# Designing a nanobody against 3-methylmercaptopropionyl-CoA ligase

The target, from a bacterial 3-methylmercaptopropionyl-CoA ligase: MIISGGENVYSAEVELALLKHPDIAMAAVVGAPDEKWGERVTALIVPKQGAALTEGEIQSHCRELLAGYKVPKTVLFEAALPLTPSGKVQKGPLRERLRHQ

The starting nanobody, numbered sequentially along its chain: QVQLQESGGGLVQAGGSLRLSCAASGSSVSNNIIGWYRQAPGKEREFVATIFILGSTKYADSVKGRFTISRDNAKNTVYLQMNSLKPEDTAVYYCAVIRDGYPDTTSGVDYWGQGTQVTVSS

This is the structural model for those sequences.
Amino acid sequence: MIISGGENVYSAEVELALLKHPDIAMAAVVGAPDEKWGERVTALIVPKQGAALTEGEIQSHCRELLAGYKVPKTVLFEAALPLTPSGKVQKGPLRERLRHQ
Amino acid sequence: QVQLQESGGGLVQAGGSLRLSCAASGSSVSNNIIGWYRQAPGKEREFVATIFILGSTKYADSVKGRFTISRDNAKNTVYLQMNSLKPEDTAVYYCAVIRDGYPDTTSGVDYWGQGTQVTVSS
Repeated sequence: MIISGGENVYSAEVELALLKHPDIAMAAVVGAPDEKWGERVTALIVPKQGAALTEGEIQSHCRELLAGYKVPKTVLFEAALPLTPSGKVQKGPLRERLRHQ
Repeated sequence: QVQLQESGGGLVQAGGSLRLSCAASGSSVSNNIIGWYRQAPGKEREFVATIFILGSTKYADSVKGRFTISRDNAKNTVYLQMNSLKPEDTAVYYCAVIRDGYPDTTSGVDYWGQGTQVTVSS
């Protein structure tokens, strides 16, 4: 659970919405430290091969499916995300890297 | 505005190694997707390697296992380590800032460096 601007945001709900986009191969949603929001809702996106995606497109997609405060404030693109042996995204390493930003 | 300056190019024998550097100013390399591209004579500029903001990397098939992209945030510099060089690696190498999730083409490039020549002789 992410607390952003005093609102509860559940990463799984945002991730499900993101994965409805046909050009997203993988998605993870985490909170990153933010002076304004406490936590900033941050989406980490692996596009499908050959897909062209922008932050604005991802945010517009989420706006159609989610309440505004759940829409990621930041979208980052990556080639891959770290996985557990069961195939789930490991969020610990991702949160650690975002804290360093 | 981000400015990029490549260095480290030169002439090398096949099988040799070079390390290219891309020094950035005007923005941090850790806040940008940075890539290397190359242009051989008579060809279009092509993707070589990308390092993403959280450190994941992507490589063209032709260089996988031979080239390694990395960065040093303290020096604000991205590197391309090129091992087992072949004559077909001869090109001008460019570093670039990429602003979207489209690193495999040149259309997603916001800023280019000036380029550094790499020549691999047999």

All structures and binding effects here are computed, and none has been measured.

## Step 1: G55P

Gly55, in the nanobody's CDR2 loop, grazes the target's Glu78 and Arg97. In what direction, if any, is G55P predicted to move binding?

Downward. The variant cannot be placed reliably on the target, perhaps because proline forbids a backbone shape that glycine allows. The starting sequence remains the working design.

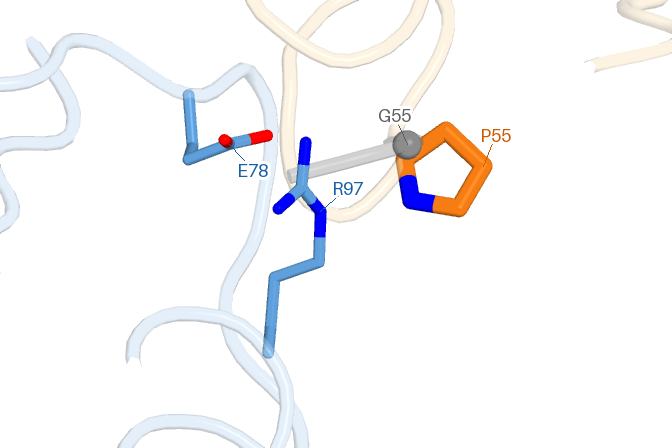
G55P near the target's Glu78 and Arg97, with the old side chain gray, the new one orange and target residues blue. These views use one predicted model apiece and draw its polar contacts as dashes; the description keeps to bonds found in a majority of the models.

## Step 2: S56N

Ser56 in CDR2 hydrogen-bonds to the target's Glu78 through both backbone and side chain. It also rests against the target's Ala79 and bonds to its backbone. Is the S56N variant predicted to bind more strongly?

No, it appears to bind far more weakly, and its position becomes uncertain. Asparagine can form hydrogen bonds too, but it is probably too large to reproduce serine's close fit.

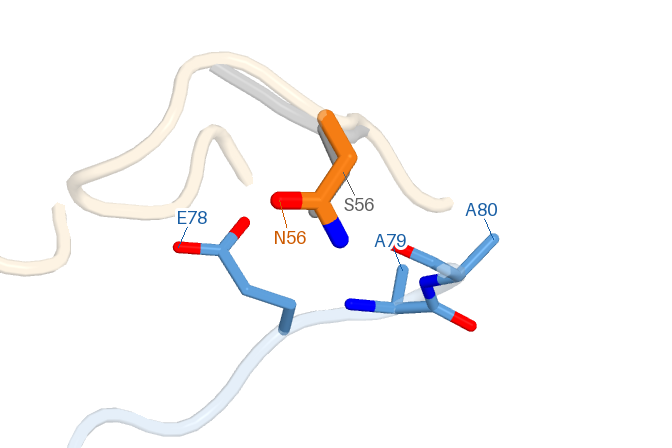
S56N overlaid on the earlier pose, beside the target's Glu78, Ala79 and Ala80.

## Step 3: S30G + L54P + S56P

Ser30 in CDR1 brushes the target's Gln101, while Ser56 holds Glu78 and Ala79. Leu54 in CDR2 nestles against the target's Leu44, Leu76, Glu78 and Arg97, bonding to the last two through its backbone. What is the expected effect of S30G + L54P + S56P?

Binding is expected to fall sharply, and no dependable complex emerges. Proline lacks a backbone NH and could disrupt CDR2's hydrogen bonds, though the substitutions cannot be judged separately.

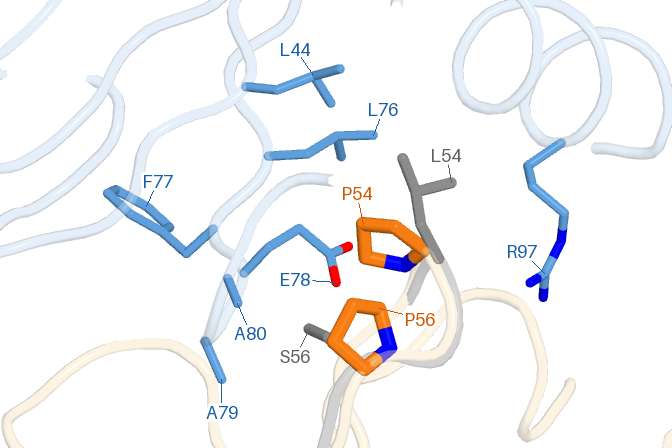
L54P and S56P overlaid on the earlier pose, with target residues including Leu44, Leu76, Glu78, Ala79 and Arg97.

## Step 4: S56L

Ser56 is still in place against the target's Glu78 and Ala79. Which way would S56L move predicted binding?

Far downward, with no clear docking arrangement. Leucine adds bulk and removes the hydroxyl. Together with the asparagine result, this suggests that the site needs a small hydrogen-bonding side chain.

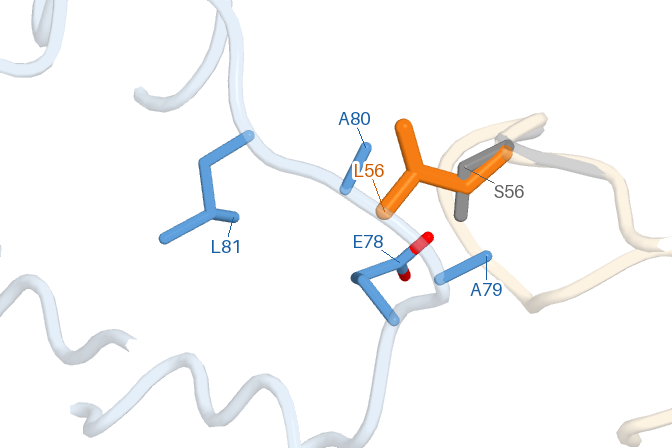
S56L overlaid on the earlier pose, next to target residues Glu78 through Leu81.

## Step 5: I98V + D100N + G101S

In CDR3, Ile98 has no lasting target contact, Asp100 leans on the target's Thr54, and Gly101 makes a backbone-to-backbone hydrogen bond with the target's Leu53. Is I98V + D100N + G101S predicted to strengthen binding?

Yes, and all three substitutions enter the working design. Val98 stays out of contact, and Asn100 lightly touches the target's Ala52, Leu53 and Thr54. Ser101 keeps the backbone bond, fits against the target's Pro47, Leu53 and Phe77, and adds hydrogen bonds to the backbone of Ala51 and Leu53. Serine may fill space that glycine left empty, but the gain can only be credited to the set.

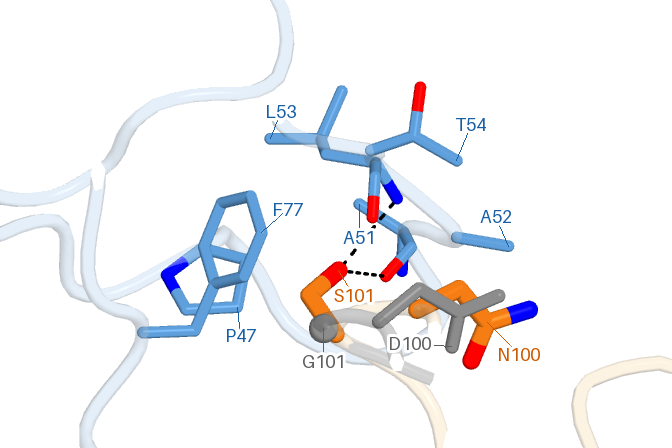
G101S and D100N among the target's Pro47, Ala51, Ala52, Leu53, Thr54 and Phe77.

## Step 6: D104E

In the working design, Asp104 of CDR3 has no persistent partner on the target. What should we expect from D104E?

It is expected to enhance binding, and it is carried forward. Glu104 keeps the negative charge on a longer side chain but finds no regular partner either, so contacts do not explain the gain.

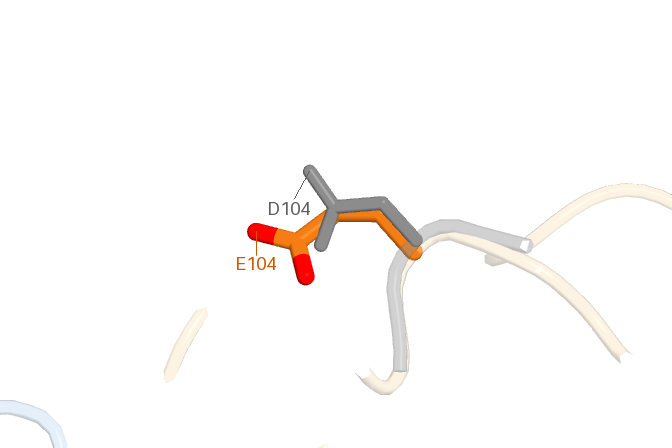
D104E, with no target residue close enough to draw.

## Step 7: Y102V

Tyr102 in CDR3 lies against a target loop formed by Gly50, Ala51 and Ala52. In what direction would Y102V shift modelled binding?

Steeply downward. Val102 touches the same residues, but the nanobody's Asn100 loses its contact with Ala52. A loop with such small side chains leaves its backbone exposed, and tyrosine may complement that surface in a way valine cannot.

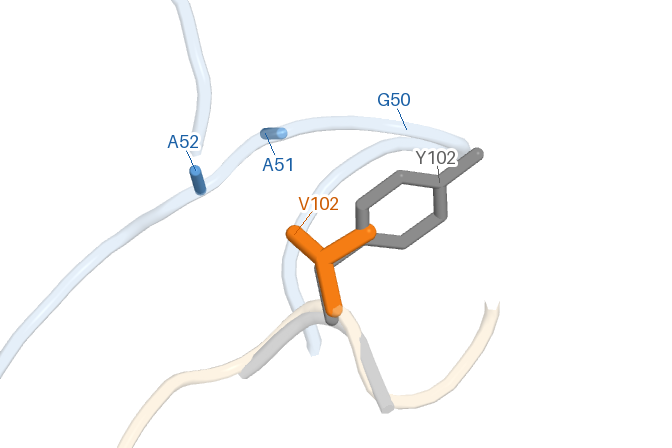
Y102V against the target's Gly50, Ala51 and Ala52.

## Step 8: L54Y + G55R + Y102S

Leu54 now contacts the target's Leu98 as well as Leu44, Leu76, Glu78 and Arg97. Gly55 skims Glu78, and Tyr102 covers the Gly50 loop. Is the L54Y + G55R + Y102S variant predicted to bind more strongly?

No, it appears much weaker and has no well-defined pose. Crowding in CDR2 and the loss of the ring in CDR3 are both plausible causes, and this step cannot separate them.

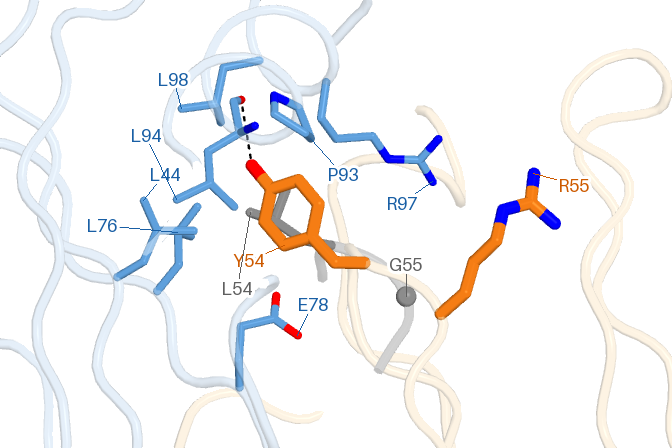
L54Y and G55R, with target residues including Leu44, Leu76, Glu78, Arg97 and Leu98.

## Step 9: N31L + S56H + Y102H

Asn31 in CDR1 just reaches the target's Gln101. Ser56 bonds to Glu78 and Ala79, and Tyr102 rests on the Gly50 loop. What is the expected effect of N31L + S56H + Y102H?

A large loss of binding is expected, and the placement is unreliable. Histidine may be too big for position 56, as asparagine and leucine seem to be, but either other substitution could contribute.

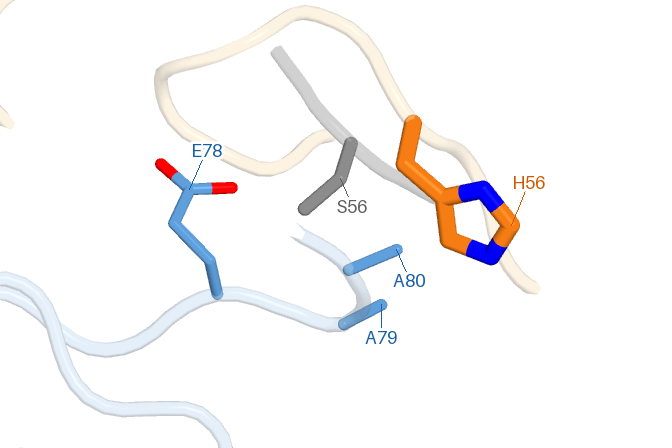
S56H beside the target's Glu78, Ala79 and Ala80.

## Step 10: Y102D

Tyr102 spans the target's Gly50, Ala51 and Ala52. Where would Y102D take predicted binding?

A long way down. Asp102 still meets Gly50 and Ala52 but no longer sits against Ala51. A short, charged side chain seems a poor replacement for tyrosine on this uncharged stretch.

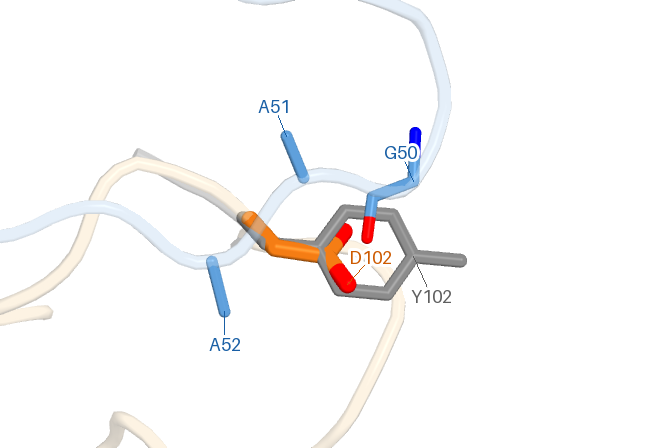
Y102D near the target's Gly50, Ala51 and Ala52.

## Step 11: Y102R

The working design still has Tyr102 on the target's Gly50 loop. Is Y102R predicted to bind more tightly?

No, it appears far weaker, with no trustworthy fit to the target. Arginine is long, but also flexible and charged, so reach alone apparently cannot replace tyrosine.

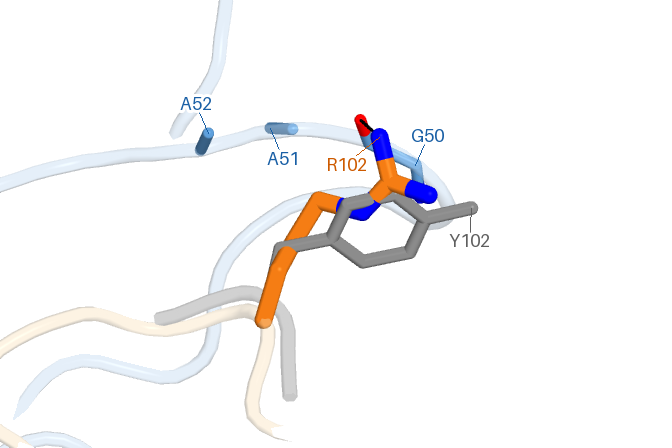
Y102R with the target's Gly50, Ala51 and Ala52.

## Step 12: L54D

Leu54 sits where the target's strand residues Leu44, Leu76 and Glu78 meet the helix carrying Arg97 and Leu98. What effect is L54D expected to have?

It is expected to diminish binding greatly, leaving the pose unresolved. Although the target's Arg97 offers a positive charge, aspartate would sit among leucines and near the negative Glu78. The site probably needs nonpolar packing.

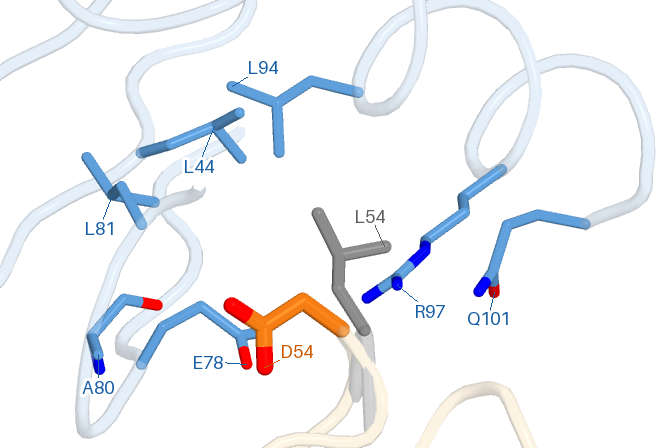
L54D overlaid on the earlier pose, with target residues including Leu44, Glu78, Leu81, Leu94 and Arg97.

## Step 13: S30W + S56D + Y102H

Ser30 lightly touches the target's Gln101, Ser56 engages Glu78 and Ala79, and Tyr102 lies along the Gly50 loop. Which way would S30W + S56D + Y102H move computed binding?

Strongly downward, without a credible docked structure. Asp56 could repel the target's Glu78, but with tyrosine also gone and a bulky tryptophan added, no single cause can be assigned.

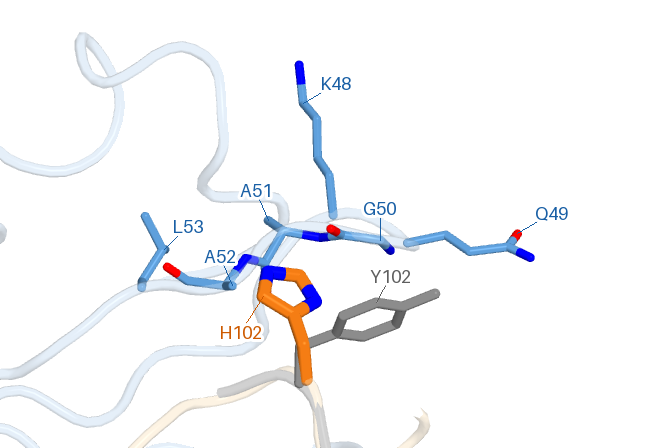
Y102H overlaid on the earlier pose, along target residues Lys48 through Leu53.

## Step 14: S30R

Ser30 has only its glancing contact with Gln101, the last residue of the target chain. Is the S30R variant predicted to bind more strongly?

No, it appears to bind more weakly. Arg30 gains a hydrogen bond to the backbone of the target's His100, so the contacts do not account for the loss. A bond to an exposed chain end may simply be worth little.

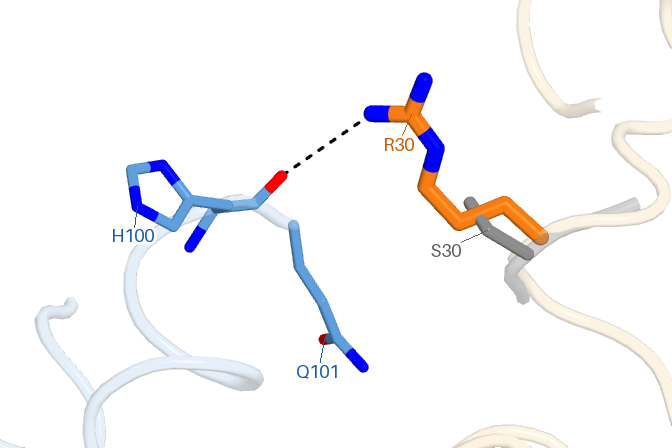
S30R beside the target's His100 and Gln101.

## Step 15: I53L

The nanobody's Ile53, in CDR2, presses against the target's Leu76. What is the expected effect of I53L?

It is expected to weaken binding substantially. The new leucine keeps that contact and even shows a backbone hydrogen bond to the target's Glu78, which leaves the drop unexplained. Possibly isoleucine, which branches closer to the backbone, supports the shape of CDR2 better.

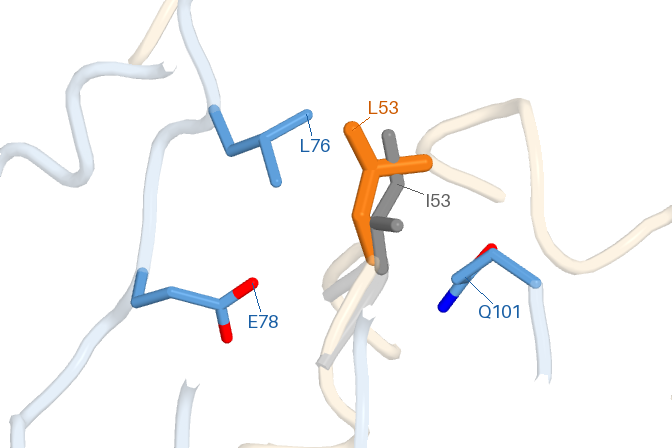
I53L with the target's Leu76, Glu78 and Gln101.

## Step 16: R99T

Arg99 in CDR3 makes only marginal contact with the target's Thr54. In what direction, if any, would R99T move predicted binding?

In neither; it stays about level, and the working design keeps arginine. Thr99 makes the same faint contact, suggesting that arginine's length and charge matter little here.

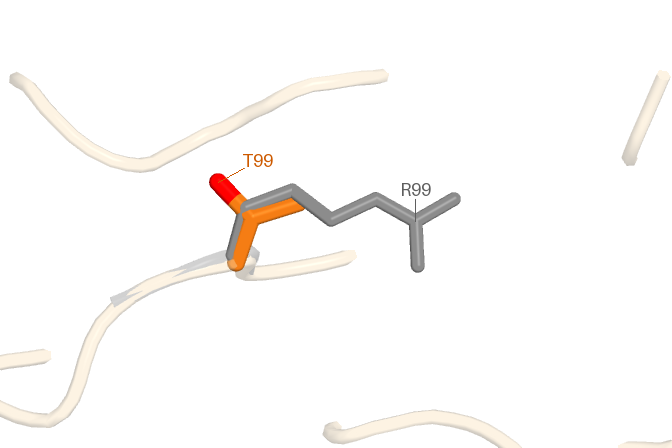
R99T, with no target residue within drawing range.

## Step 17: T57I

Thr57 follows Ser56 in CDR2 and grazes the target's Ala79. Is T57I predicted to improve binding?

Yes, it appears to bind more strongly and joins the working design. Ile57 touches Ala79 just as lightly, so no new contact explains the gain. Isoleucine favors an extended backbone and might steady the neighboring residues.

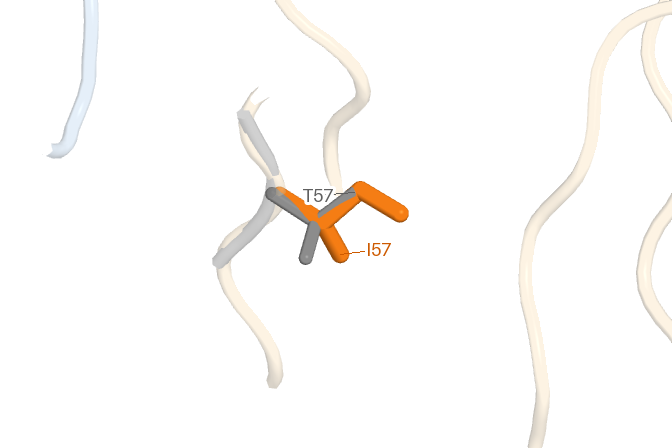
T57I, with no target residue near enough to be shown.

## Step 18: Y102F

Tyr102 still rests on the target's Gly50, Ala51 and Ala52. What should we expect from Y102F, which removes only the hydroxyl?

Binding is expected to drop sharply, so tyrosine stays. Phe102 meets Gly50 and Ala52 but no longer lies against Ala51, and the nanobody's Asn100 loses its contact with Ala52. An aromatic ring alone is apparently not enough. The hydroxyl may help position it, although no hydrogen bond from that group to the target is evident.

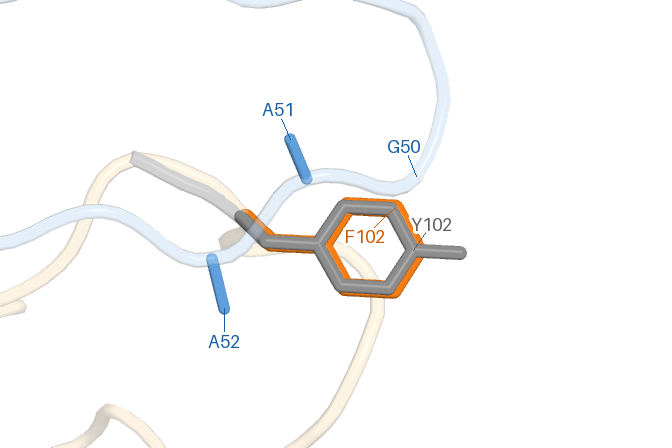
Y102F against the target's Gly50, Ala51 and Ala52.

## The resulting design

The best design carries T57I + I98V + D100N + G101S + D104E. It is predicted to bind far better than the starting nanobody, with a confidently modelled interface.

Its sequence: QVQLQESGGGLVQAGGSLRLSCAASGSSVSNNIIGWYRQAPGKEREFVATIFILGSIKYADSVKGRFTISRDNAKNTVYLQMNSLKPEDTAVYYCAVVRNSYPETTSGVDYWGQGTQVTVSS

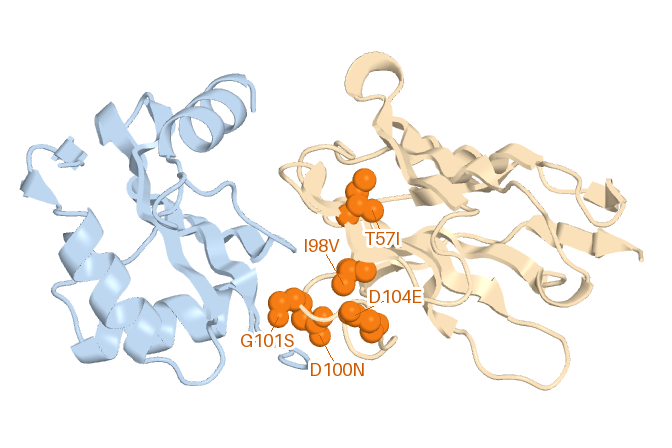
The final complex, with the target pale blue, the nanobody pale orange and the changed side chains as orange spheres.

## What this target wants from a binder

The predictions favor a grip built from two loops. CDR2 engages the target from Leu76 to Ala79, along with Leu44 and Arg97. Its Phe52, never varied here, lies against the target's Phe77, Glu78 and Ala79. The favored residues after it are isoleucine at 53, nonpolar leucine at 54, flexible glycine at 55 and small, hydrogen-bonding serine at 56. Isoleucine is preferred to threonine at 57, despite making little contact.

CDR3 holds the target's Pro47, its Gly50 to Leu53 loop and Phe77. Here the predictions favor tyrosine specifically at 102, and Ser101 bonding to the target's backbone, in company with Val98 and Asn100. Glutamate is favored at 104 for no visible reason, while 99 accepts either arginine or threonine.

The predictions argue against proline at 55, negative charge at 54, larger side chains at 56 and arginine at 30. They also discourage even the conservative swaps I53L and Y102F, where most contacts survive yet modelled binding falls steeply.